Binder substitutions at the surface of ARL15

The target was ADP-ribosylation factor-like protein 15 (ARL15).

Target sequence: LSLSLLLSPSLCLTLCCKGPPPPRPEYDVVCIGLTGSGKTSLLSRLCSEATDSIVPTTGFSIKAVPFQNAILNVKELGGADSIKKYWSRYYQGSQGVVFVLDSASSDEDLEVARTELHSALQHPQLCTLPFLILANHQDKPAARSVQEIKKYFELEPLARGKSWVLEGSTVDNMDAVKESFSQLINLLEEKDQDTGRI

Starting minibinder sequence: NEKEEEERREYYRERVKMLYKPAKILVKELKKEGFDVENLEAQLERVKKREPSEQSMLFLRAIIKNTVILLKALQ

Structure prediction before any mutation:
Amino acid sequence: LSLSLLLSPSLCLTLCCKGPPPPRPEYDVVCIGLTGSGKTSLLSRLCSEATDSIVPTTGFSIKAVPFQNAILNVKELGGADSIKKYWSRYYQGSQGVVFVLDSASSDEDLEVARTELHSALQHPQLCTLPFLILANHQDKPAARSVQEIKKYFELEPLARGKSWVLEGSTVDNMDAVKESFSQLINLLEEKDQDTGRI
Amino acid sequence: NEKEEEERREYYRERVKMLYKPAKILVKELKKEGFDVENLEAQLERVKKREPSEQSMLFLRAIIKNTVILLKALQ
């Protein structure tokens, strides 16, 4: 089984396209956020497998998150500074972005998260993609409200014309987290249909 | 029922068997290209050792699709 054969379009489709119900559309998304934001915990809970998932502190991981009408293939990027300079290599093929922040972090860490979110919203590979922004750790007493986060991260000039959703999240309410991801899926479906016009 | 459930488990065993080696080859190639794949390698070992499931199959499909995307972007 050679690499060139594996890279061929027909073999890749044969290996990947079979399923007992009709194939669900798959969307490739990248998930970013600082160390401590809780992104790994959220994604592991969404996958319905044992929570012995590897924490991606140094590289990236891939998680397949099934929903009723779609599958999200999530590339979760490590948040360490040594990995961040290579993030753009991992953005390839992404159709959407999940950005996870710690709503209960220090003012200093929240400002770093704001800077990182602004950078992602302006990045050439990401700036036209739908964003799901999760203000995580809403269970903590120090958590800022979604309204406080929305005010602090106010990006009105950069948000005009962009597809994005800001929601609070906590692993203590995964039904709400799943609903937030369903909103991202709706944006992904809408964009996919628009690109098929003309 | 138990018969349907066993057929479903066997389906996933066969799918995981078919997908595992291609996924492993592609991750090794991604590593040669300078990507940090240690987490993916550990995930592959865990999938190998546990009972095949729908999630195992979906994960291996995601690995194959995304590693092909990343490798082709280098060409």

All structures and binding effects here were predicted by a model, and experiments might show otherwise.

1. The starting design, as the first template, received Ser53Ala and Leu58Val. Ser53 lay in a loop without steady target contact, while Leu58, in helix 3, rested on target Pro66 and Ile71. After these substitutions, the binder showed a large predicted loss in affinity. Val58 met target Ala64 and Ile71 but no longer Pro66, suggesting that leucine's reach mattered, although the loop change may have contributed.

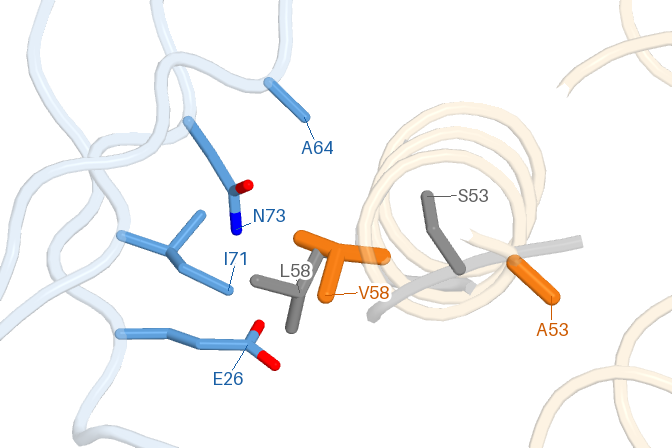
Leu58Val and Ser53Ala are shown with target Ala64 and Ile71, the old binder overlaid on the new pose, with old side chains gray, new ones orange and target residues blue. Throughout, dashed lines are the polar contacts of just the one model drawn; the text counts only contacts that most of the models share.

2. Leu26Lys replaced a helix 1 contact with target Leu6, and Asn39Arg replaced a helix 2 residue that grazed the target's Val55–Ser61 stretch. Together they made the binder bind about as well as the template in the model. Lys26 had no steady partner, while Arg39 lay against target Pro56 and Phe60, near the like-charged Lys63. Lost and gained packing may have cancelled, and the template stayed.

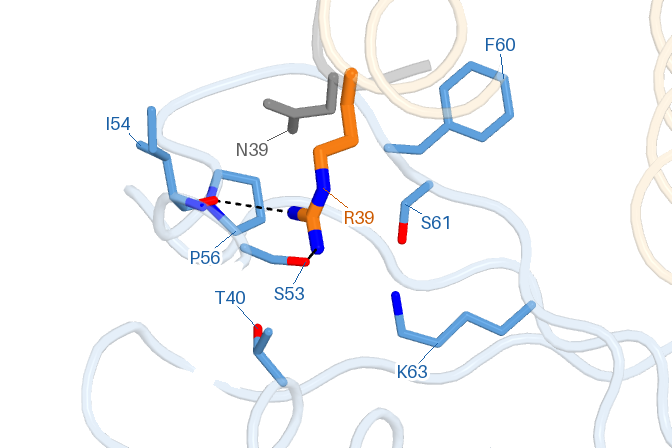
Asn39Arg is shown with target Pro56, Phe60 and Lys63.

3. Arg15Leu, Gln55Met and Arg61Glu replaced residues hydrogen-bonded to the target backbone at Leu15, Ala64 and Cys16, respectively. Arg61 also formed a salt bridge with target Glu26. The variant's predicted affinity was lower than the template's. Met55 found target Pro66, but those hydrogen bonds disappeared and Glu61 sat near target Glu26, probably turning attraction into repulsion.

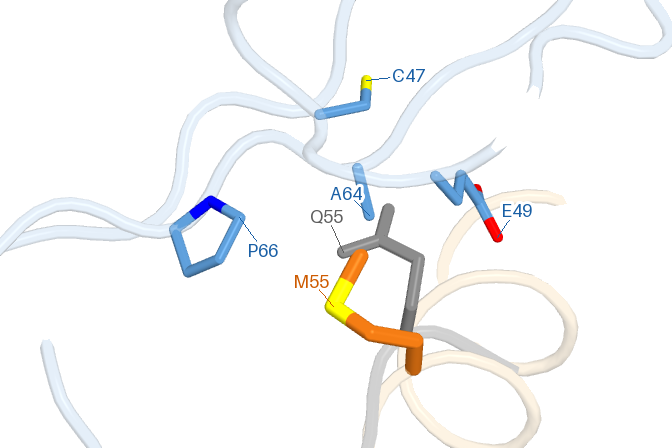
Gln55Met is shown with target Ala64 and Pro66.

4. Asn39Asp altered the lightly engaged helix 2 position, and Asn66Met replaced a helix 3 residue hydrogen-bonded to target Asp28. After these substitutions, the binder showed a predicted gain in affinity and became the template. Asp39 hydrogen-bonded to target Thr58 and the backbone of Thr58 and Gly59, while Met66 spread over target Asp28, Ile62, Asn73, Val74 and Lys75. A carboxylate plausibly suited the loop's donors, and a flexible nonpolar chain the strand surface, but their contributions were not separated.

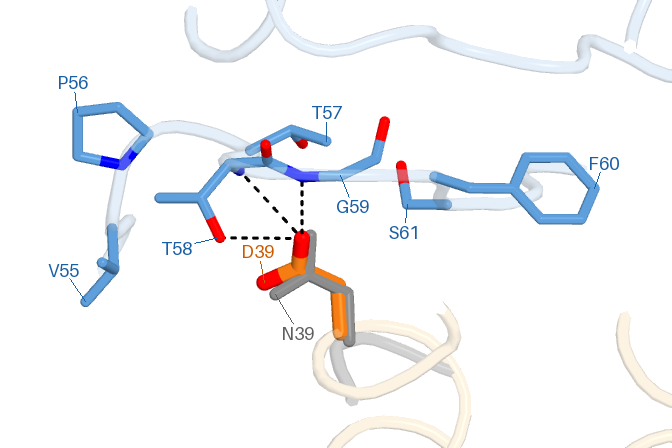
Asn39Asp is shown with target Thr57, Thr58 and Gly59.

5. Glu33Met, Leu40Phe and Arg61Tyr came together. Glu33 had a backbone hydrogen bond to target Arg89, Leu40 lay on target Phe60, Ser61 and Ile62, and Arg61 engaged target Cys16 and Glu26. The substitutions were predicted to make binding far worse. Met33 lost its contact, and Tyr61 touched target Cys16 and Lys18 without the salt bridge. Phe40 kept leucine's partners, though its ring may have crowded them.

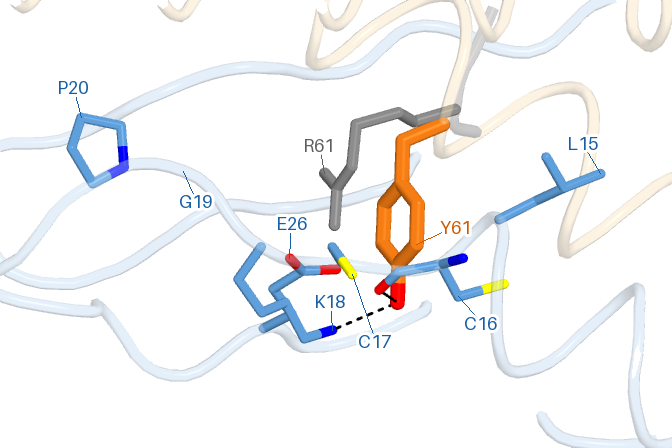
Arg61Tyr is shown with target Cys16, Lys18 and Glu26.

6. Glu33Lys, Lys65Gly and Leu70Phe replaced residues that contacted, in turn, target Arg89, target Cys16 and Glu26, and target Phe60 and Tyr90. Computed affinity was lower than the template's. Lys33 and Gly65 made no steady contact, and Phe70 exchanged target Phe60 for Arg89 while keeping Tyr90. Glycine removed a salt bridge and may also have loosened helix 3.

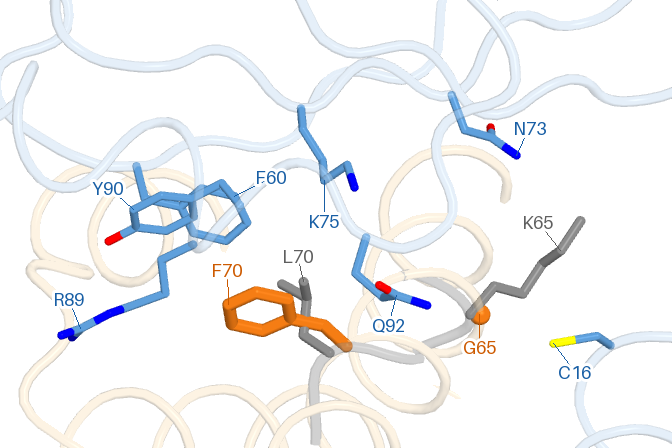
Leu70Phe and Lys65Gly are shown with target Cys16, Phe60, Arg89 and Tyr90.

7. Leu30Ile and Gly34Ala changed residues that only brushed target Phe60 and Arg89, respectively, while Leu40Lys changed the leucine on target Phe60, Ser61 and Ile62. Afterwards, the binder showed a large loss in modelled affinity. Ile30 and Ala34 had no steady partners. Lys40 touched target Phe60 and bonded to its backbone but left Ser61 and Ile62, and its charge probably suited this largely nonpolar patch poorly.

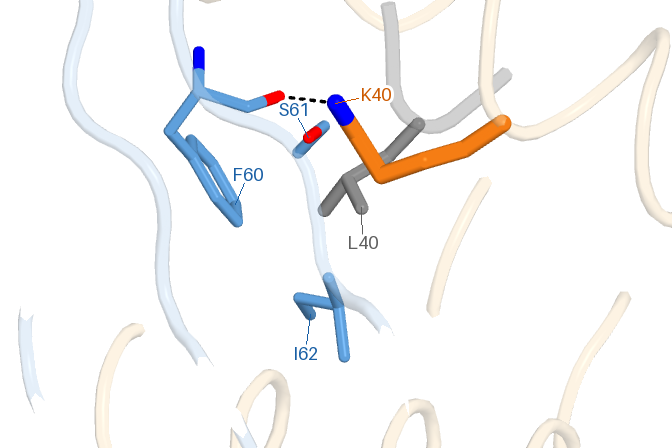
Leu40Lys is shown with target Phe60, Ser61 and Ile62.

8. Leu26Val shortened the side chain on target Leu6, and Leu40Phe enlarged the one on target Phe60, Ser61 and Ile62. The pair made predicted binding far worse. Val26 scarcely reached its partner. Phe40 retained its neighbors, but binder Asp39 lost its bond to the target Thr58 backbone. As in trial 5, the ring may have been too bulky, although neither trial tested it alone.

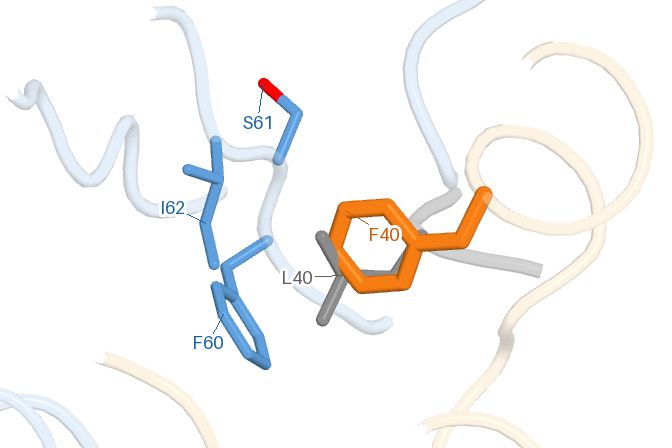
Leu40Phe is shown with target Phe60, Ser61 and Ile62.

9. This trial combined Glu29Lys, Leu70Val and Ala73Val. Glu29 had touched target Leu3, Leu70 target Phe60 and Tyr90, and Ala73 target Gln92. The variant's expected affinity was far below the template's. Lys29 kept its partner and Val73 added target Arg89, but Val70 merely grazed that arginine. Withdrawal from both aromatic rings was a likely cost, perhaps compounded by valine's modest helix propensity.

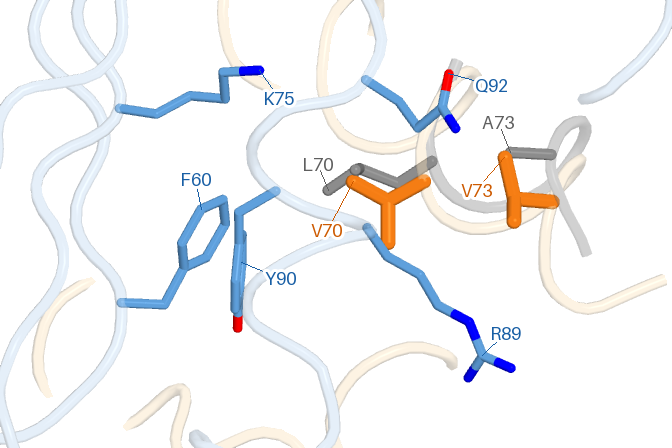
Leu70Val and Ala73Val are shown with target Phe60, Arg89, Tyr90 and Gln92.

10. Glu7Arg and Arg8Met altered early helix 1 residues that lacked steady target contacts. After these substitutions, the binder showed rough parity with the template in predicted affinity, and neither was adopted from this trial. Arg7 remained unengaged and Met8 reached target Pro21. Polar contacts also appeared elsewhere, so the contacts did not explain the unchanged outcome.

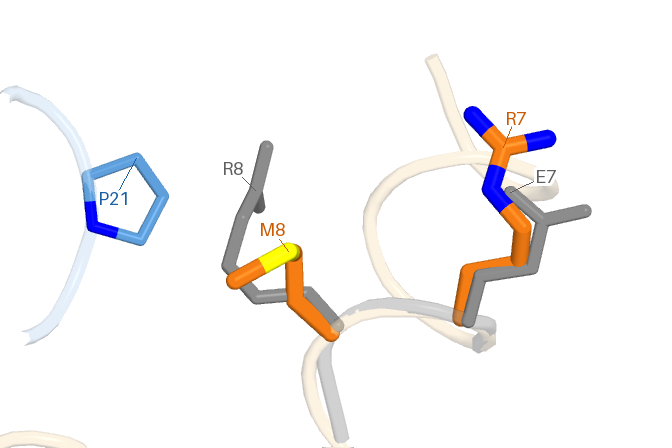
Arg8Met and Glu7Arg are shown with target Pro21.

11. Glu7Arg was tried with Asp36Phe and Ile63Leu. Glu7 had no steady partner, the loop residue Asp36 touched target Gly59 and made a backbone hydrogen bond to target Tyr90, and Ile63 lay on target Ile62. The set made the binder bind better in the model, and all three entered the template. Phe36 kept the backbone bond and settled against target Ile83 and Tyr86. Since Arg7 stayed free and Leu63 kept the same partner, the new aromatic packing was the likeliest explanation, though it was not isolated.

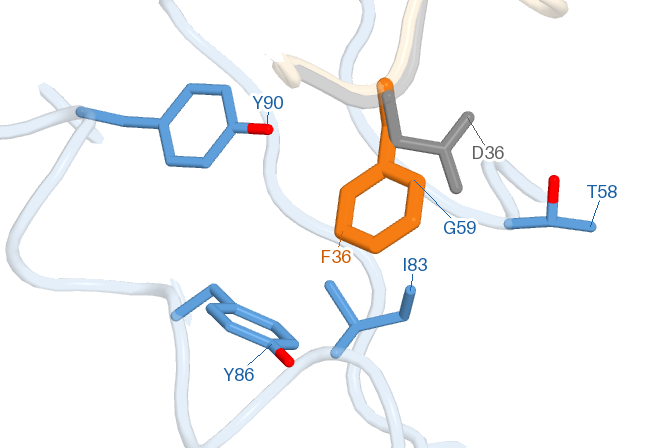
Asp36Phe is shown with target Ile83, Tyr86 and Tyr90.

12. Leu58Phe, Phe59Ile and Leu70Glu changed helix 3 residues resting on target Pro66, Ile62 and the Phe60–Tyr90 pair, respectively. Predicted affinity was far lower than the template's. Phe58 shifted to target Ile71, Ile59 only skimmed target Ala64, and Glu70 kept target Tyr90 while pairing with Lys75. The salt bridge apparently could not repay the lost nonpolar packing.

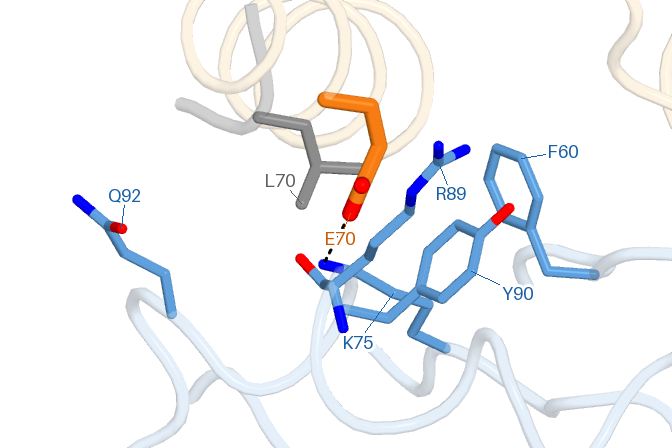
Leu70Glu is shown with target Phe60, Lys75 and Tyr90.

13. Leu19Val, Phe36Val and Lys72Phe were made together. Leu19 had touched target Leu15, Phe36 target Ile83 and Tyr86, and Lys72 target Leu7, including its backbone. The binder then showed a loss in computed affinity. Val19 and Phe72 held no steady contacts, and Val36 lay on target Gly59, keeping the backbone bond to Tyr90. Both valines were probably too short to reach the former hydrophobic partners.

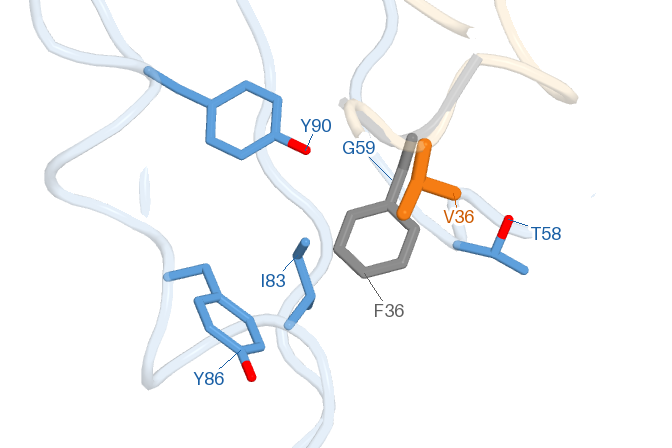
Phe36Val is shown with target Gly59, Ile83 and Tyr86.

14. Asp39Asn, Leu40Ala and Ala62Arg replaced residues that contacted the target's Thr57–Ser61 stretch, its Phe60–Ile62 stretch and its Asn73, respectively. They were predicted to make binding far worse. Asn39 kept most of its hydrogen bonds but lost target Phe60, whereas Ala40 touched only Phe60. Arg62 gained a salt bridge to target Glu26 and a hydrogen bond to Asn73, seemingly too little to offset the reduced packing of helix 2.

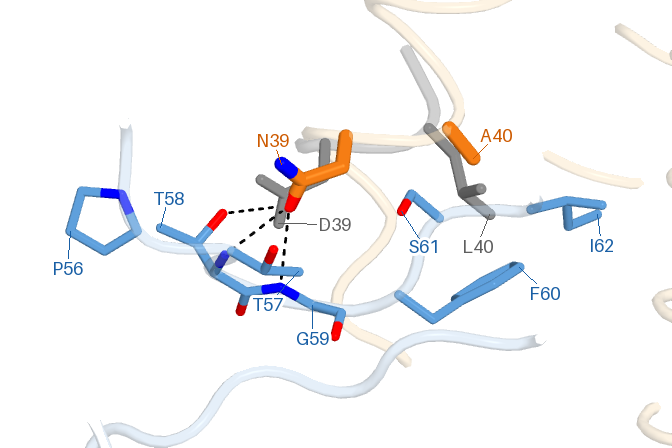
Asp39Asn and Leu40Ala are shown with target Thr58, Gly59, Phe60 and Ile62.

15. This trial joined Arg15Thr, Glu33Asp and Phe35Ile. Arg15 had bonded to the target Leu15 backbone, Glu33 had a backbone bond to target Arg89, and Phe35 lay on target Arg89 and Tyr90. Modelled affinity was lower than the template's. Thr15 and Asp33 disengaged, and Ile35 retained only Tyr90. Binder Phe36 also lost target Tyr86, suggesting that the loop sat less securely.

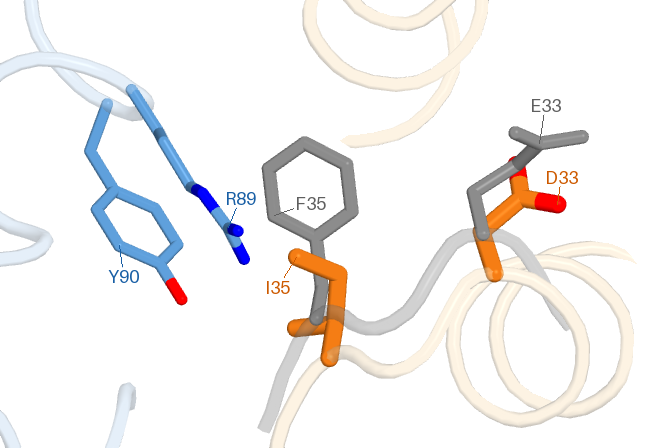
Phe35Ile and Glu33Asp are shown with target Arg89 and Tyr90.

16. Gln55Thr replaced a residue bonded to the target Ala64 backbone, and Met66Gln the one spanning target Asp28, Ile62 and Asn73–Lys75. After these substitutions, the binder showed a predicted loss in affinity. Thr55 had no steady contact, and Gln66 bonded to the target Asn73 backbone but rested only on Lys75. Threonine was probably too short, and glutamine too polar to reproduce methionine's packing.

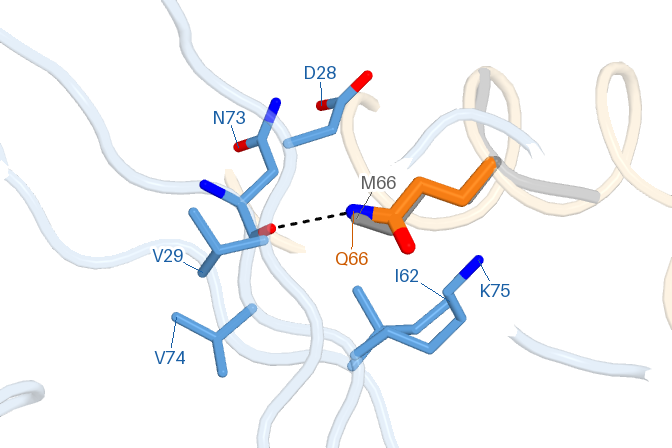
Met66Gln is shown with target Asp28, Ile62, Asn73 and Lys75.

The best design was the template from trial 11, carrying Glu7Arg, Asp36Phe, Asn39Asp, Ile63Leu and Asn66Met. It was predicted to bind far better than the starting design, with a confidently modelled interface.

Final sequence: NEKEEERRREYYRERVKMLYKPAKILVKELKKEGFFVEDLEAQLERVKKREPSEQSMLFLRALIKMTVILLKALQ

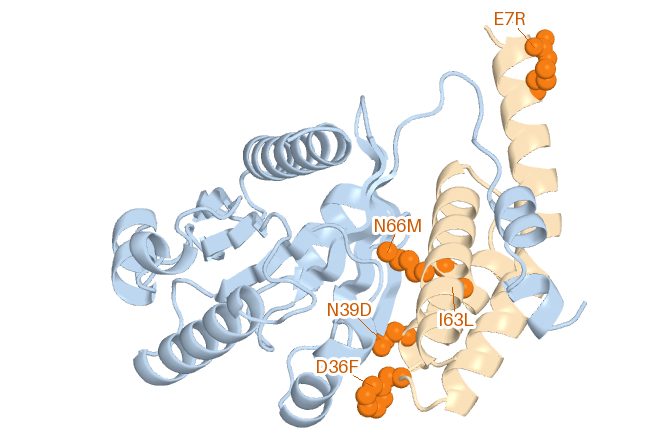
The final complex is shown with the target pale blue, the binder pale orange and the side chains that differ from the start as orange spheres.

The predictions favored a binder with closely fitted nonpolar side chains on the target's strands: Leu40 on target Phe60 and Ile62, Leu58 on target Pro66, Met66 across target Ile62 and Asn73–Lys75, and Leu70 between target Phe60 and the helical Tyr90. They also favored aromatic loop residues at binder positions 35 and 36, facing the target's Ile83–Tyr90 stretch, and aspartate at 39, bonded around target Thr58. Long polar side chains at binder positions 15, 55, 61 and 72 supplied hydrogen bonds to the target backbone, with Arg61 also complementing target Glu26.

The predictions disfavored variants that resized the leucines at binder positions 40, 58 or 70, charged 40 or 70, or put an acid at 61, and added salt bridges did not rescue those that lost central packing. Because every substitution was tested alongside others, these preferences remained inferences for any single position.